Engineer: Which surface does this antibody Fv cover on the metalloprotease TldD/E N-terminal domain-containing protein?

Target: MRESPVSAARTAIGDHLRSLVYFTANGHDQIYLRSDLERGADVDRSAENERLGFPSMAAYGDSELGDYRFTVRAFSRGYVVRVIAGDRGAFATTDEMPISEFEEVATAIEKVLEEAR

Starting design: VH: QVQLQQSGPRLVRPSQTLSLTCAISGDSDDDEIQFWSWIRQSPSRGLEWLGRTYYDDEWKNDYAVSVKSRITVNPDTSRNQFTLQLNSVTPEDTALYYCARQKGIGEYEVGKVFAYWGQGTLVTVSS VL: QSALTQPASVSGSPGQSITISCTGTSSDGRLSNFVNWYQQHPDKAPKVLLYENNQRPSGVSSRFSGSKSGNTASLTISGLQAEDQADYHCSSKADIHTWVFGGGTKLTVL

Folding the sequences together gives this model.
Amino acid sequence: MRESPVSAARTAIGDHLRSLVYFTANGHDQIYLRSDLERGADVDRSAENERLGFPSMAAYGDSELGDYRFTVRAFSRGYVVRVIAGDRGAFATTDEMPISEFEEVATAIEKVLEEAR
Amino acid sequence: QVQLQQSGPRLVRPSQTLSLTCAISGDSDDDEIQFWSWIRQSPSRGLEWLGRTYYDDEWKNDYAVSVKSRITVNPDTSRNQFTLQLNSVTPEDTALYYCARQKGIGEYEVGKVFAYWGQGTLVTVSS
Amino acid sequence: QSALTQPASVSGSPGQSITISCTGTSSDGRLSNFVNWYQQHPDKAPKVLLYENNQRPSGVSSRFSGSKSGNTASLTISGLQAEDQADYHCSSKADIHTWVFGGGTKLTVL
């Protein structure tokens, strides 16, 4: 039985997951919002800002640090964790959570991108 | 392949409840959450998504703001059906009603589209 | 996105290209959500034509293409054929759990 990308992300990130957004250069689709939250007016602006990751990934080509993996943005009340793969991207917004868990969060987001294909 | 077959009255008087049934047949993806929607169409207003029901740990509903106070969409799993009830109808509710199922691209929730549609039921609301 | 506006009708001759617009309402003048397109022949239910603005499902001709810029999504049909005569509808999410459709565009092939 295959698990949906949203369900996999909810399982991996747990109660810290606030929202999950899939995007390309030309648009986005908010595919999860935690039931205690309301859609924020700034989801569209956040998705547009995260599309800037496509050109910035190209800027890190051949980095001495290796291949791109994920981006974390820290805010006073939570985080954005974004992954870009090819011409597709996704980001999660989270409540405060341990920094040590961000690789696992990014892995859950990657699963969304792979299964969206 | 999923097929949707609609039934219900074609004439409803103002202030009454419009009730339609959508029967589901054929084999679908067992691993996918099924989203069962009602959409209506009129010459003056085009297509209007009305609401849906789906099972995700429990039965849940989402309704369009324009009809939220009057609409109920219910599953009937024993008959493999789902229903629309729209209360307190007026002539403005006259439309061709479709049931539809949403499907994600690649069998997941991302990029959902209305992939399967019933045949449509023209419902006239008049005295 | 609470409303999507489409022209009521467009027409073209076989072999020509035509474009159908879908314009959203937004406080910042942008249509940010993905737009899907449906084709509807007379007396038939709608059928998915494009998703994610410009992606074609399997079986949809490359004559159909889409774009989105600012507050407007566009469906372009190149090499117009008689069987393209139909109604065309755009759709987008109104919020995470609800959808809105444009008013529909009737395409006549002369």

Analyst: It covers several strands, a connecting loop, nearby helices and both ends of the chain. All structures and outcomes here are computed, not measured. H: and L: mark the binder's heavy and light chains, each numbered sequentially, and unprefixed residues are the target's.

Engineer: The first mutant combines L:Asn53 to Thr and L:Ala94 to Pro. The asparagine, in CDR-L2, hydrogen-bonds to Asn26's backbone, and the alanine, in CDR-L3, grazes Arg39. Is it preferred over the start?

Analyst: Yes, it is predicted to bind far better, and both changes carry forward. Threonine keeps the bond and rests against Asn26, which L:Phe34 now also touches, though some contacts elsewhere go. Proline makes no lasting contact but may stiffen its loop. Either change could be responsible.

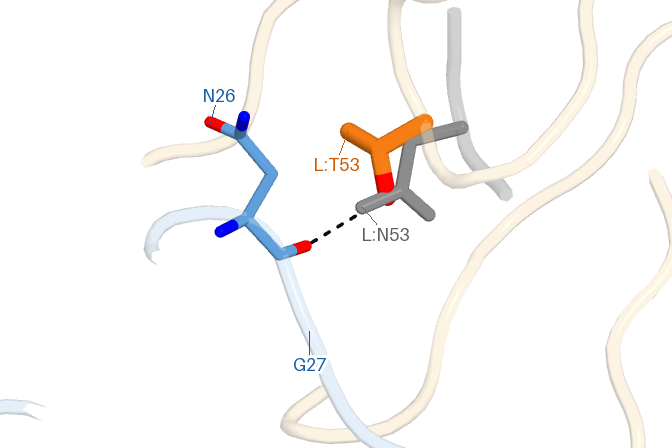
L:Asn53 to Thr beside Asn26 and Gly27, with the old side chain gray, the new orange and the target blue. Dashes in these pictures mark polar contacts in a single prediction; the discussion ignores those that don't recur across predictions.

Engineer: Take H:Ile33 to Tyr in CDR-H1 with H:Ile105 to Asp in CDR-H3. The former isoleucine lies against Met1, and the latter brushes Ser4. Would you expect destabilisation?

Analyst: No, predicted stability stays about the same, so neither is kept. Tyrosine meets Ser4 and Pro5, while aspartate skims Glu115, perhaps exchanging one peripheral contact for another.

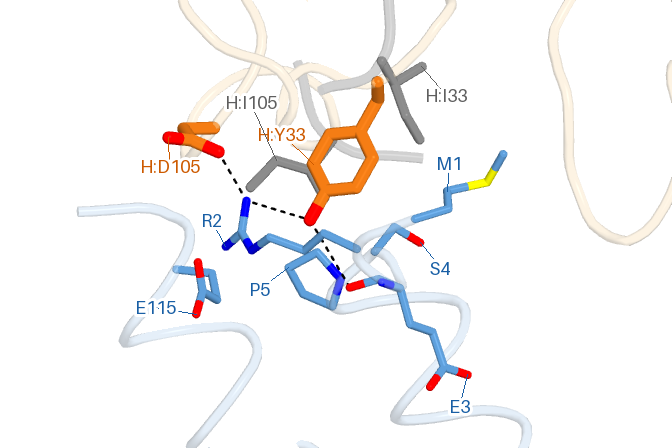
H:Ile33 to Tyr and H:Ile105 to Asp near Met1, Ser4, Pro5 and Glu115.

Engineer: L:Glu52 leans on Tyr22, hydrogen-bonds to it and forms a salt bridge with Arg88. How does L:Glu52 to Asp affect affinity?

Analyst: Predicted affinity falls sharply, and the binder cannot be placed reliably. Aspartate keeps the charge but may be too short to reach Arg88.

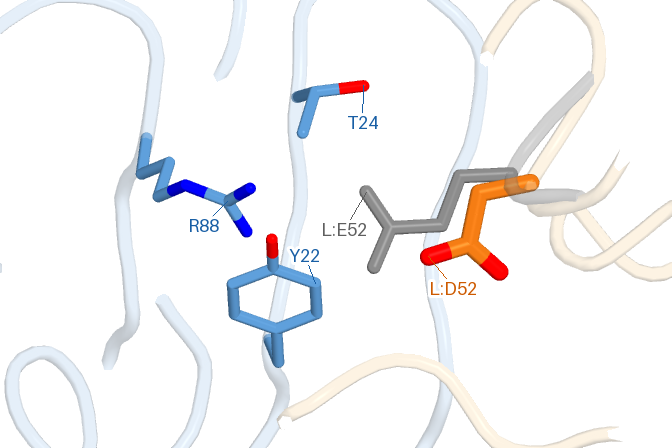
L:Glu52 to Asp, overlaid on the earlier pose, with Tyr22, Thr24 and Arg88.

Engineer: In CDR-L1, L:Ser32 bonds to His28 through its backbone and also to Asp44. L:Ile96 sits against Ile31 and Tyr32. Is L:Ser32 to Gly with L:Ile96 to Leu preferable?

Analyst: No, the best design so far is predicted to bind far better. Glycine keeps the His28 bonds but loses Asp44, while leucine retains its neighbours and adds Leu33. Losing the hydroxyl may matter, but the changes aren't separated.

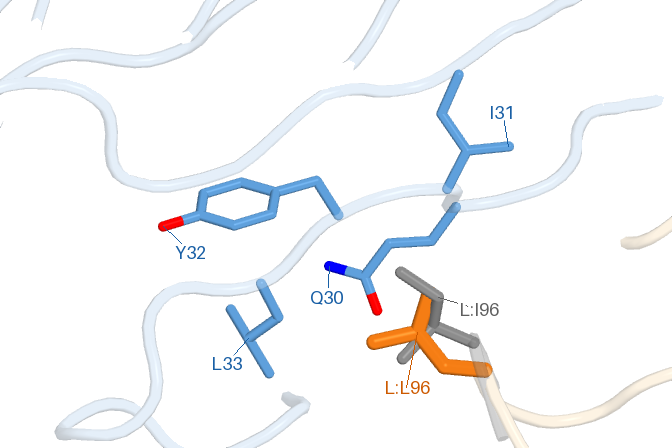
L:Ile96 to Leu beside Gln30, Ile31, Tyr32 and Leu33.

Engineer: L:Phe34 nestles against Tyr22 to Thr24 and Asn26 to Asp29, pairing backbones with His28. Would L:Phe34 to Tyr, plus L:Ser32 to Thr beside His28 and Asp44, destabilise the complex?

Analyst: Yes, severe destabilisation is predicted. No dependable arrangement emerges, so crowding by the larger side chains is only a guess.

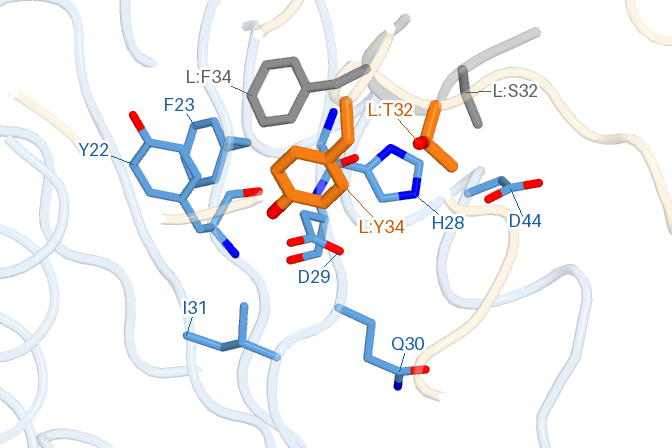
L:Phe34 to Tyr and L:Ser32 to Thr, overlaid on the earlier pose, near Tyr22, His28 and Asp44.

Engineer: What happens with L:Ser32 to Arg and L:Glu52 to Asp, which replace the partners of His28 and Asp44, and of Tyr22 and Arg88?

Analyst: Predicted affinity falls, and the binder shifts. Arginine pairs with Glu48 but approaches the like-charged Arg45. Aspartate bonds to Thr24 and Asn26 instead of its predecessor's partners, and L:Phe34 leaves Tyr22 and Phe23. The new contacts seem to compensate only partly.

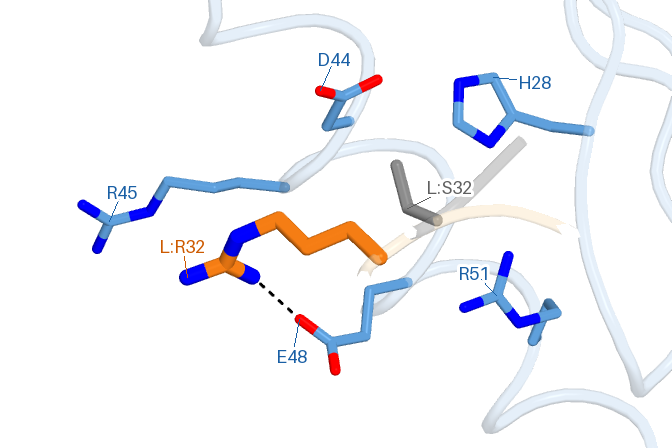
L:Ser32 to Arg among His28, Asp44, Arg45, Glu48 and Arg51.

Engineer: H:Ile33 touches Met1, and L:Asn33 hydrogen-bonds to His28. Would H:Ile33 to Val with L:Asn33 to His be preferred?

Analyst: No, predicted binding is far worse. Valine meets Ser4, and histidine presses against Asn26, Gly27 and His28. Its ring may crowd that turn, though valine could share the blame.

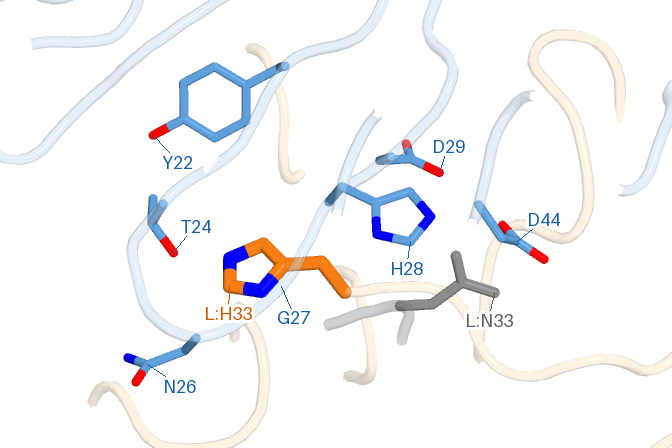
L:Asn33 to His beside Asn26, Gly27 and His28.

Engineer: Would L:Ser32 to Arg alone, at the contact with His28 and Asp44, be destabilising?

Analyst: Yes, the modelled complex is less stable. Arginine keeps the His28 bonds and gains a salt bridge to Glu48, but loses Asp44. A small hydroxyl apparently suits this spot better than a long, charged side chain.

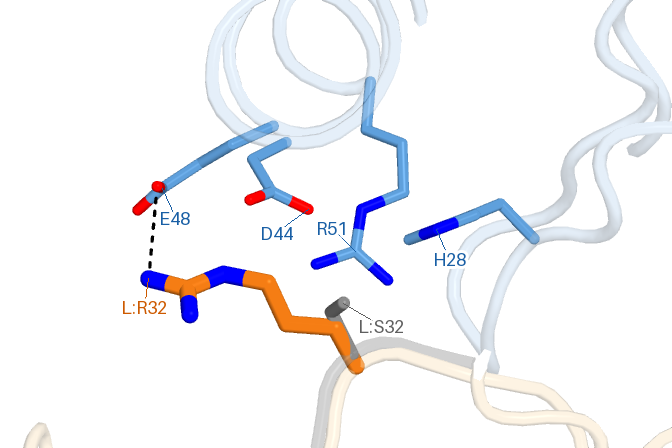
L:Ser32 to Arg with His28, Asp44, Glu48 and Arg51.

Engineer: H:Glu107 has no persistent target contact in the best design so far. Describe the effect of H:Glu107 to Val.

Analyst: Predicted affinity holds steady, and glutamate stays. Valine finds no partner either, suggesting that this side chain contributes little.

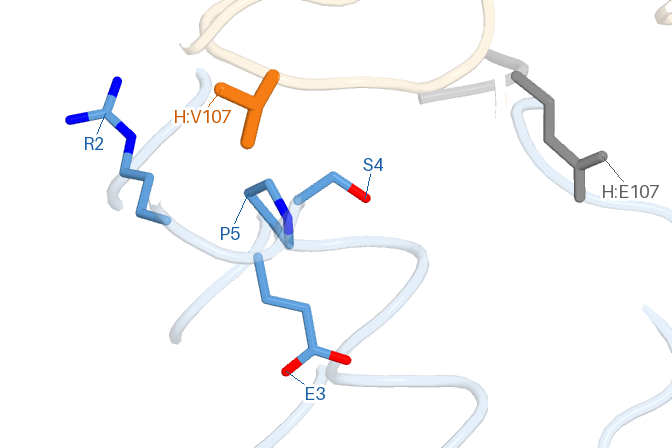
H:Glu107 to Val near Arg2, Glu3, Ser4 and Pro5, with the old binder overlaid on the new pose.

Engineer: Is L:Asn33 to Gly, replacing a hydrogen-bond partner of His28, preferred?

Analyst: Yes, it is predicted to bind better and carries forward. Glycine only skims Asn26 to His28. L:Ser32 loses its backbone pairing with His28, while L:Ile96 gains Gln30 and Leu33. Less bulk may let the loop settle more comfortably.

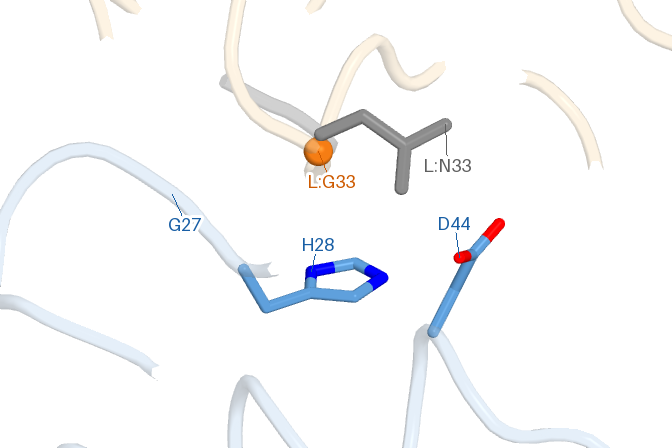
L:Asn33 to Gly near Gly27, His28 and Asp44.

Engineer: H:Glu107 now brushes Glu115, and L:Phe34 still lies along the Tyr22 to Asp29 stretch. Would H:Glu107 to Asn with L:Phe34 to Thr destabilise the complex?

Analyst: Yes, predicted stability drops greatly, leaving no trustworthy placement. Since H:Glu107 tolerates valine, losing the aromatic ring is the likelier cause.

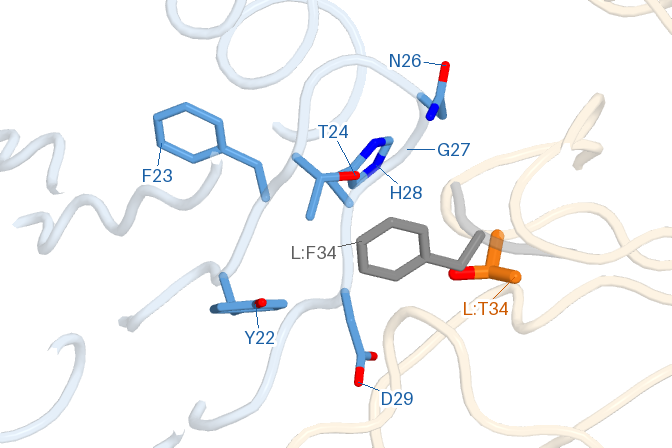
L:Phe34 to Thr beside Tyr22, Thr24, His28 and Asp29.

Engineer: What about H:Gly104 to Pro with H:Gly111 to Thr? Neither CDR-H3 glycine consistently touches the target.

Analyst: Predicted affinity rises, and both changes are kept. Proline makes no steady contact, and threonine just grazes Tyr22 and Asp29. However, H:Glu107 gains a backbone pairing with Ala116, and H:Tyr108 reaches Arg88 and Leu113. Replacing flexible glycines may hold the loop in a useful shape, though neither change is isolated.

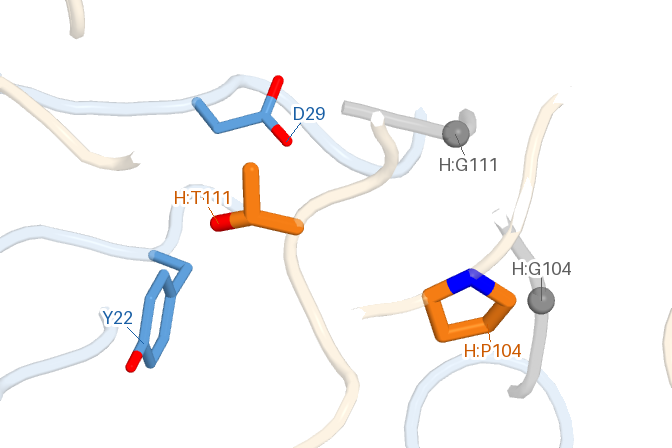
H:Gly111 to Thr and H:Gly104 to Pro with Tyr22 and Asp29, the old binder overlaid on the new pose.

Engineer: Is L:Phe34 to Tyr alone preferred, where the ring meets Tyr22 to Asp29?

Analyst: No, the best design so far is expected to bind far better. Tyrosine hydrogen-bonds to Thr24 but loses Phe23, and CDR-H3 gives up contacts with Leu113, Glu114 and Ala116. Accommodating the hydroxyl probably disturbs the wider fit.

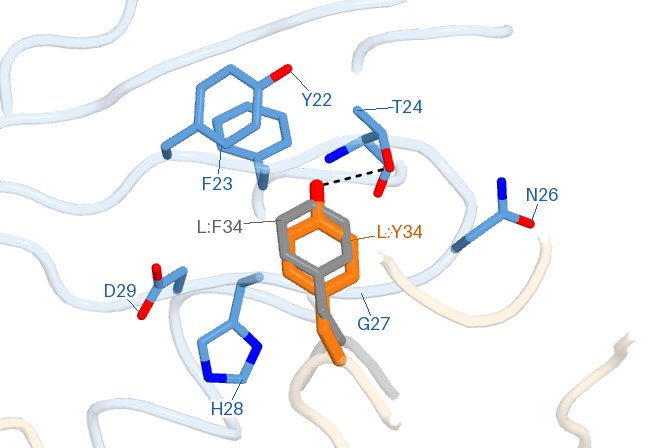
L:Phe34 to Tyr beside Tyr22, Phe23, Thr24 and His28.

Engineer: H:Glu109 forms a salt bridge with Arg2 and touches Ala116, while H:Val110 sits against Tyr22, Ile31 and Val112. Would H:Glu109 to Ile with H:Val110 to Thr be destabilising?

Analyst: Yes, predicted stability declines. Isoleucine contacts Pro5, Ala116 and Arg117, and H:Asp31 takes over Arg2. Threonine retains only Tyr22, and the backbone pairing with Ala116 goes. A hydroxyl may suit that hydrophobic patch poorly, but either change could contribute.

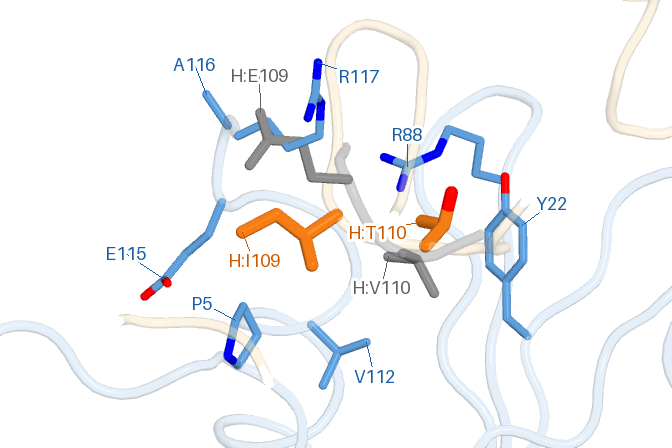
H:Glu109 to Ile and H:Val110 to Thr near Pro5, Tyr22, Val112 and Ala116.

Engineer: Back at the ring against Tyr22 to Asp29, what does L:Phe34 to His do?

Analyst: Predicted affinity falls steeply, and the binding geometry is uncertain. Histidine is smaller and more polar, so, taken with tyrosine and threonine, it suggests this site needs a nonpolar ring.

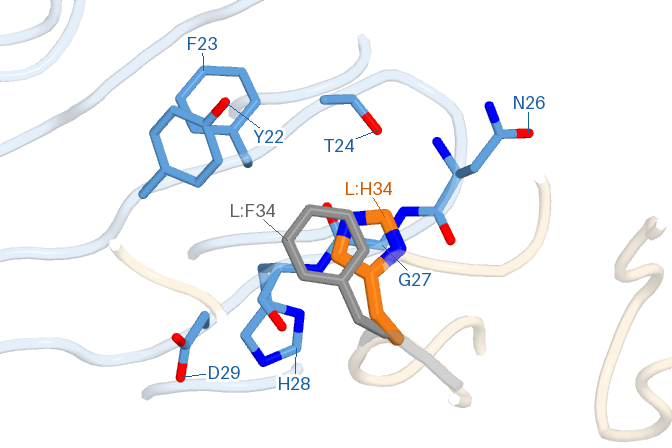
L:Phe34 to His, overlaid on the earlier pose, near Tyr22, Thr24 and His28.

Engineer: L:Gly33 lightly touches Asn26 to His28. Would L:Gly33 to Ser be preferred?

Analyst: No, neither is predicted to bind better, so glycine stays. Serine skims Gly27 and His28, and L:Arg30 settles against Glu48. Being small seems sufficient here.

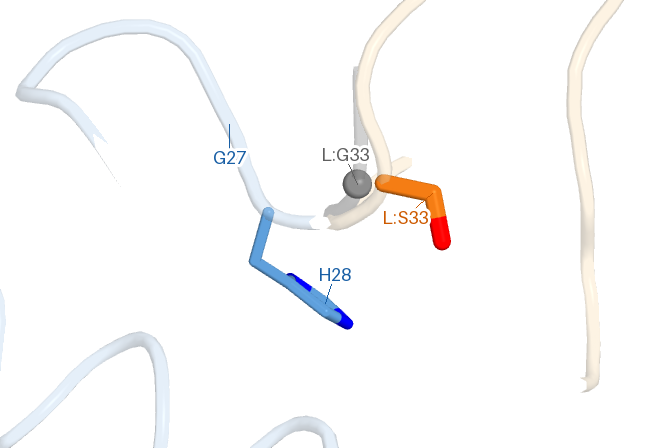
L:Gly33 to Ser beside Gly27 and His28.

Engineer: Which design is best overall?

Analyst: The one carrying L:Asn53 to Thr, L:Ala94 to Pro, L:Asn33 to Gly, H:Gly104 to Pro and H:Gly111 to Thr. It is predicted to bind far better than the start, with a confidently modelled interface.

Its sequence: VH: QVQLQQSGPRLVRPSQTLSLTCAISGDSDDDEIQFWSWIRQSPSRGLEWLGRTYYDDEWKNDYAVSVKSRITVNPDTSRNQFTLQLNSVTPEDTALYYCARQKPIGEYEVTKVFAYWGQGTLVTVSS VL: QSALTQPASVSGSPGQSITISCTGTSSDGRLSGFVNWYQQHPDKAPKVLLYETNQRPSGVSSRFSGSKSGNTASLTISGLQAEDQADYHCSSKPDIHTWVFGGGTKLTVL

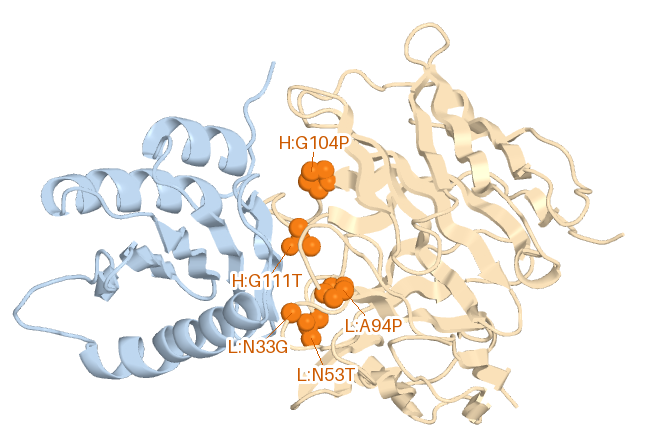
The final complex, with the target pale blue, the binder pale orange and side chains differing from the start as orange spheres.

Engineer: What does this target want from a binder?

Analyst: The predictions favor phenylalanine at L:34 against the Tyr22 to Asp29 stretch, glutamate at L:52 to reach Arg88, serine at L:32 beside Asp44 and Glu48, and a small residue at L:33. Paired changes give less direct support to L:Thr53 against Asn26, L:Pro94, hydrophobic H:Val110 and L:Ile96, and a less flexible CDR-H3. The salt bridges of L:Arg30, L:Lys93 and H:Asp56 and the packing of H:Tyr108 also line the interface, though no mutant tests them. The predictions argue against polarity at L:34, shortening L:Glu52, and bulk at L:32 or L:33, even where a larger side chain adds a hydrogen bond or salt bridge.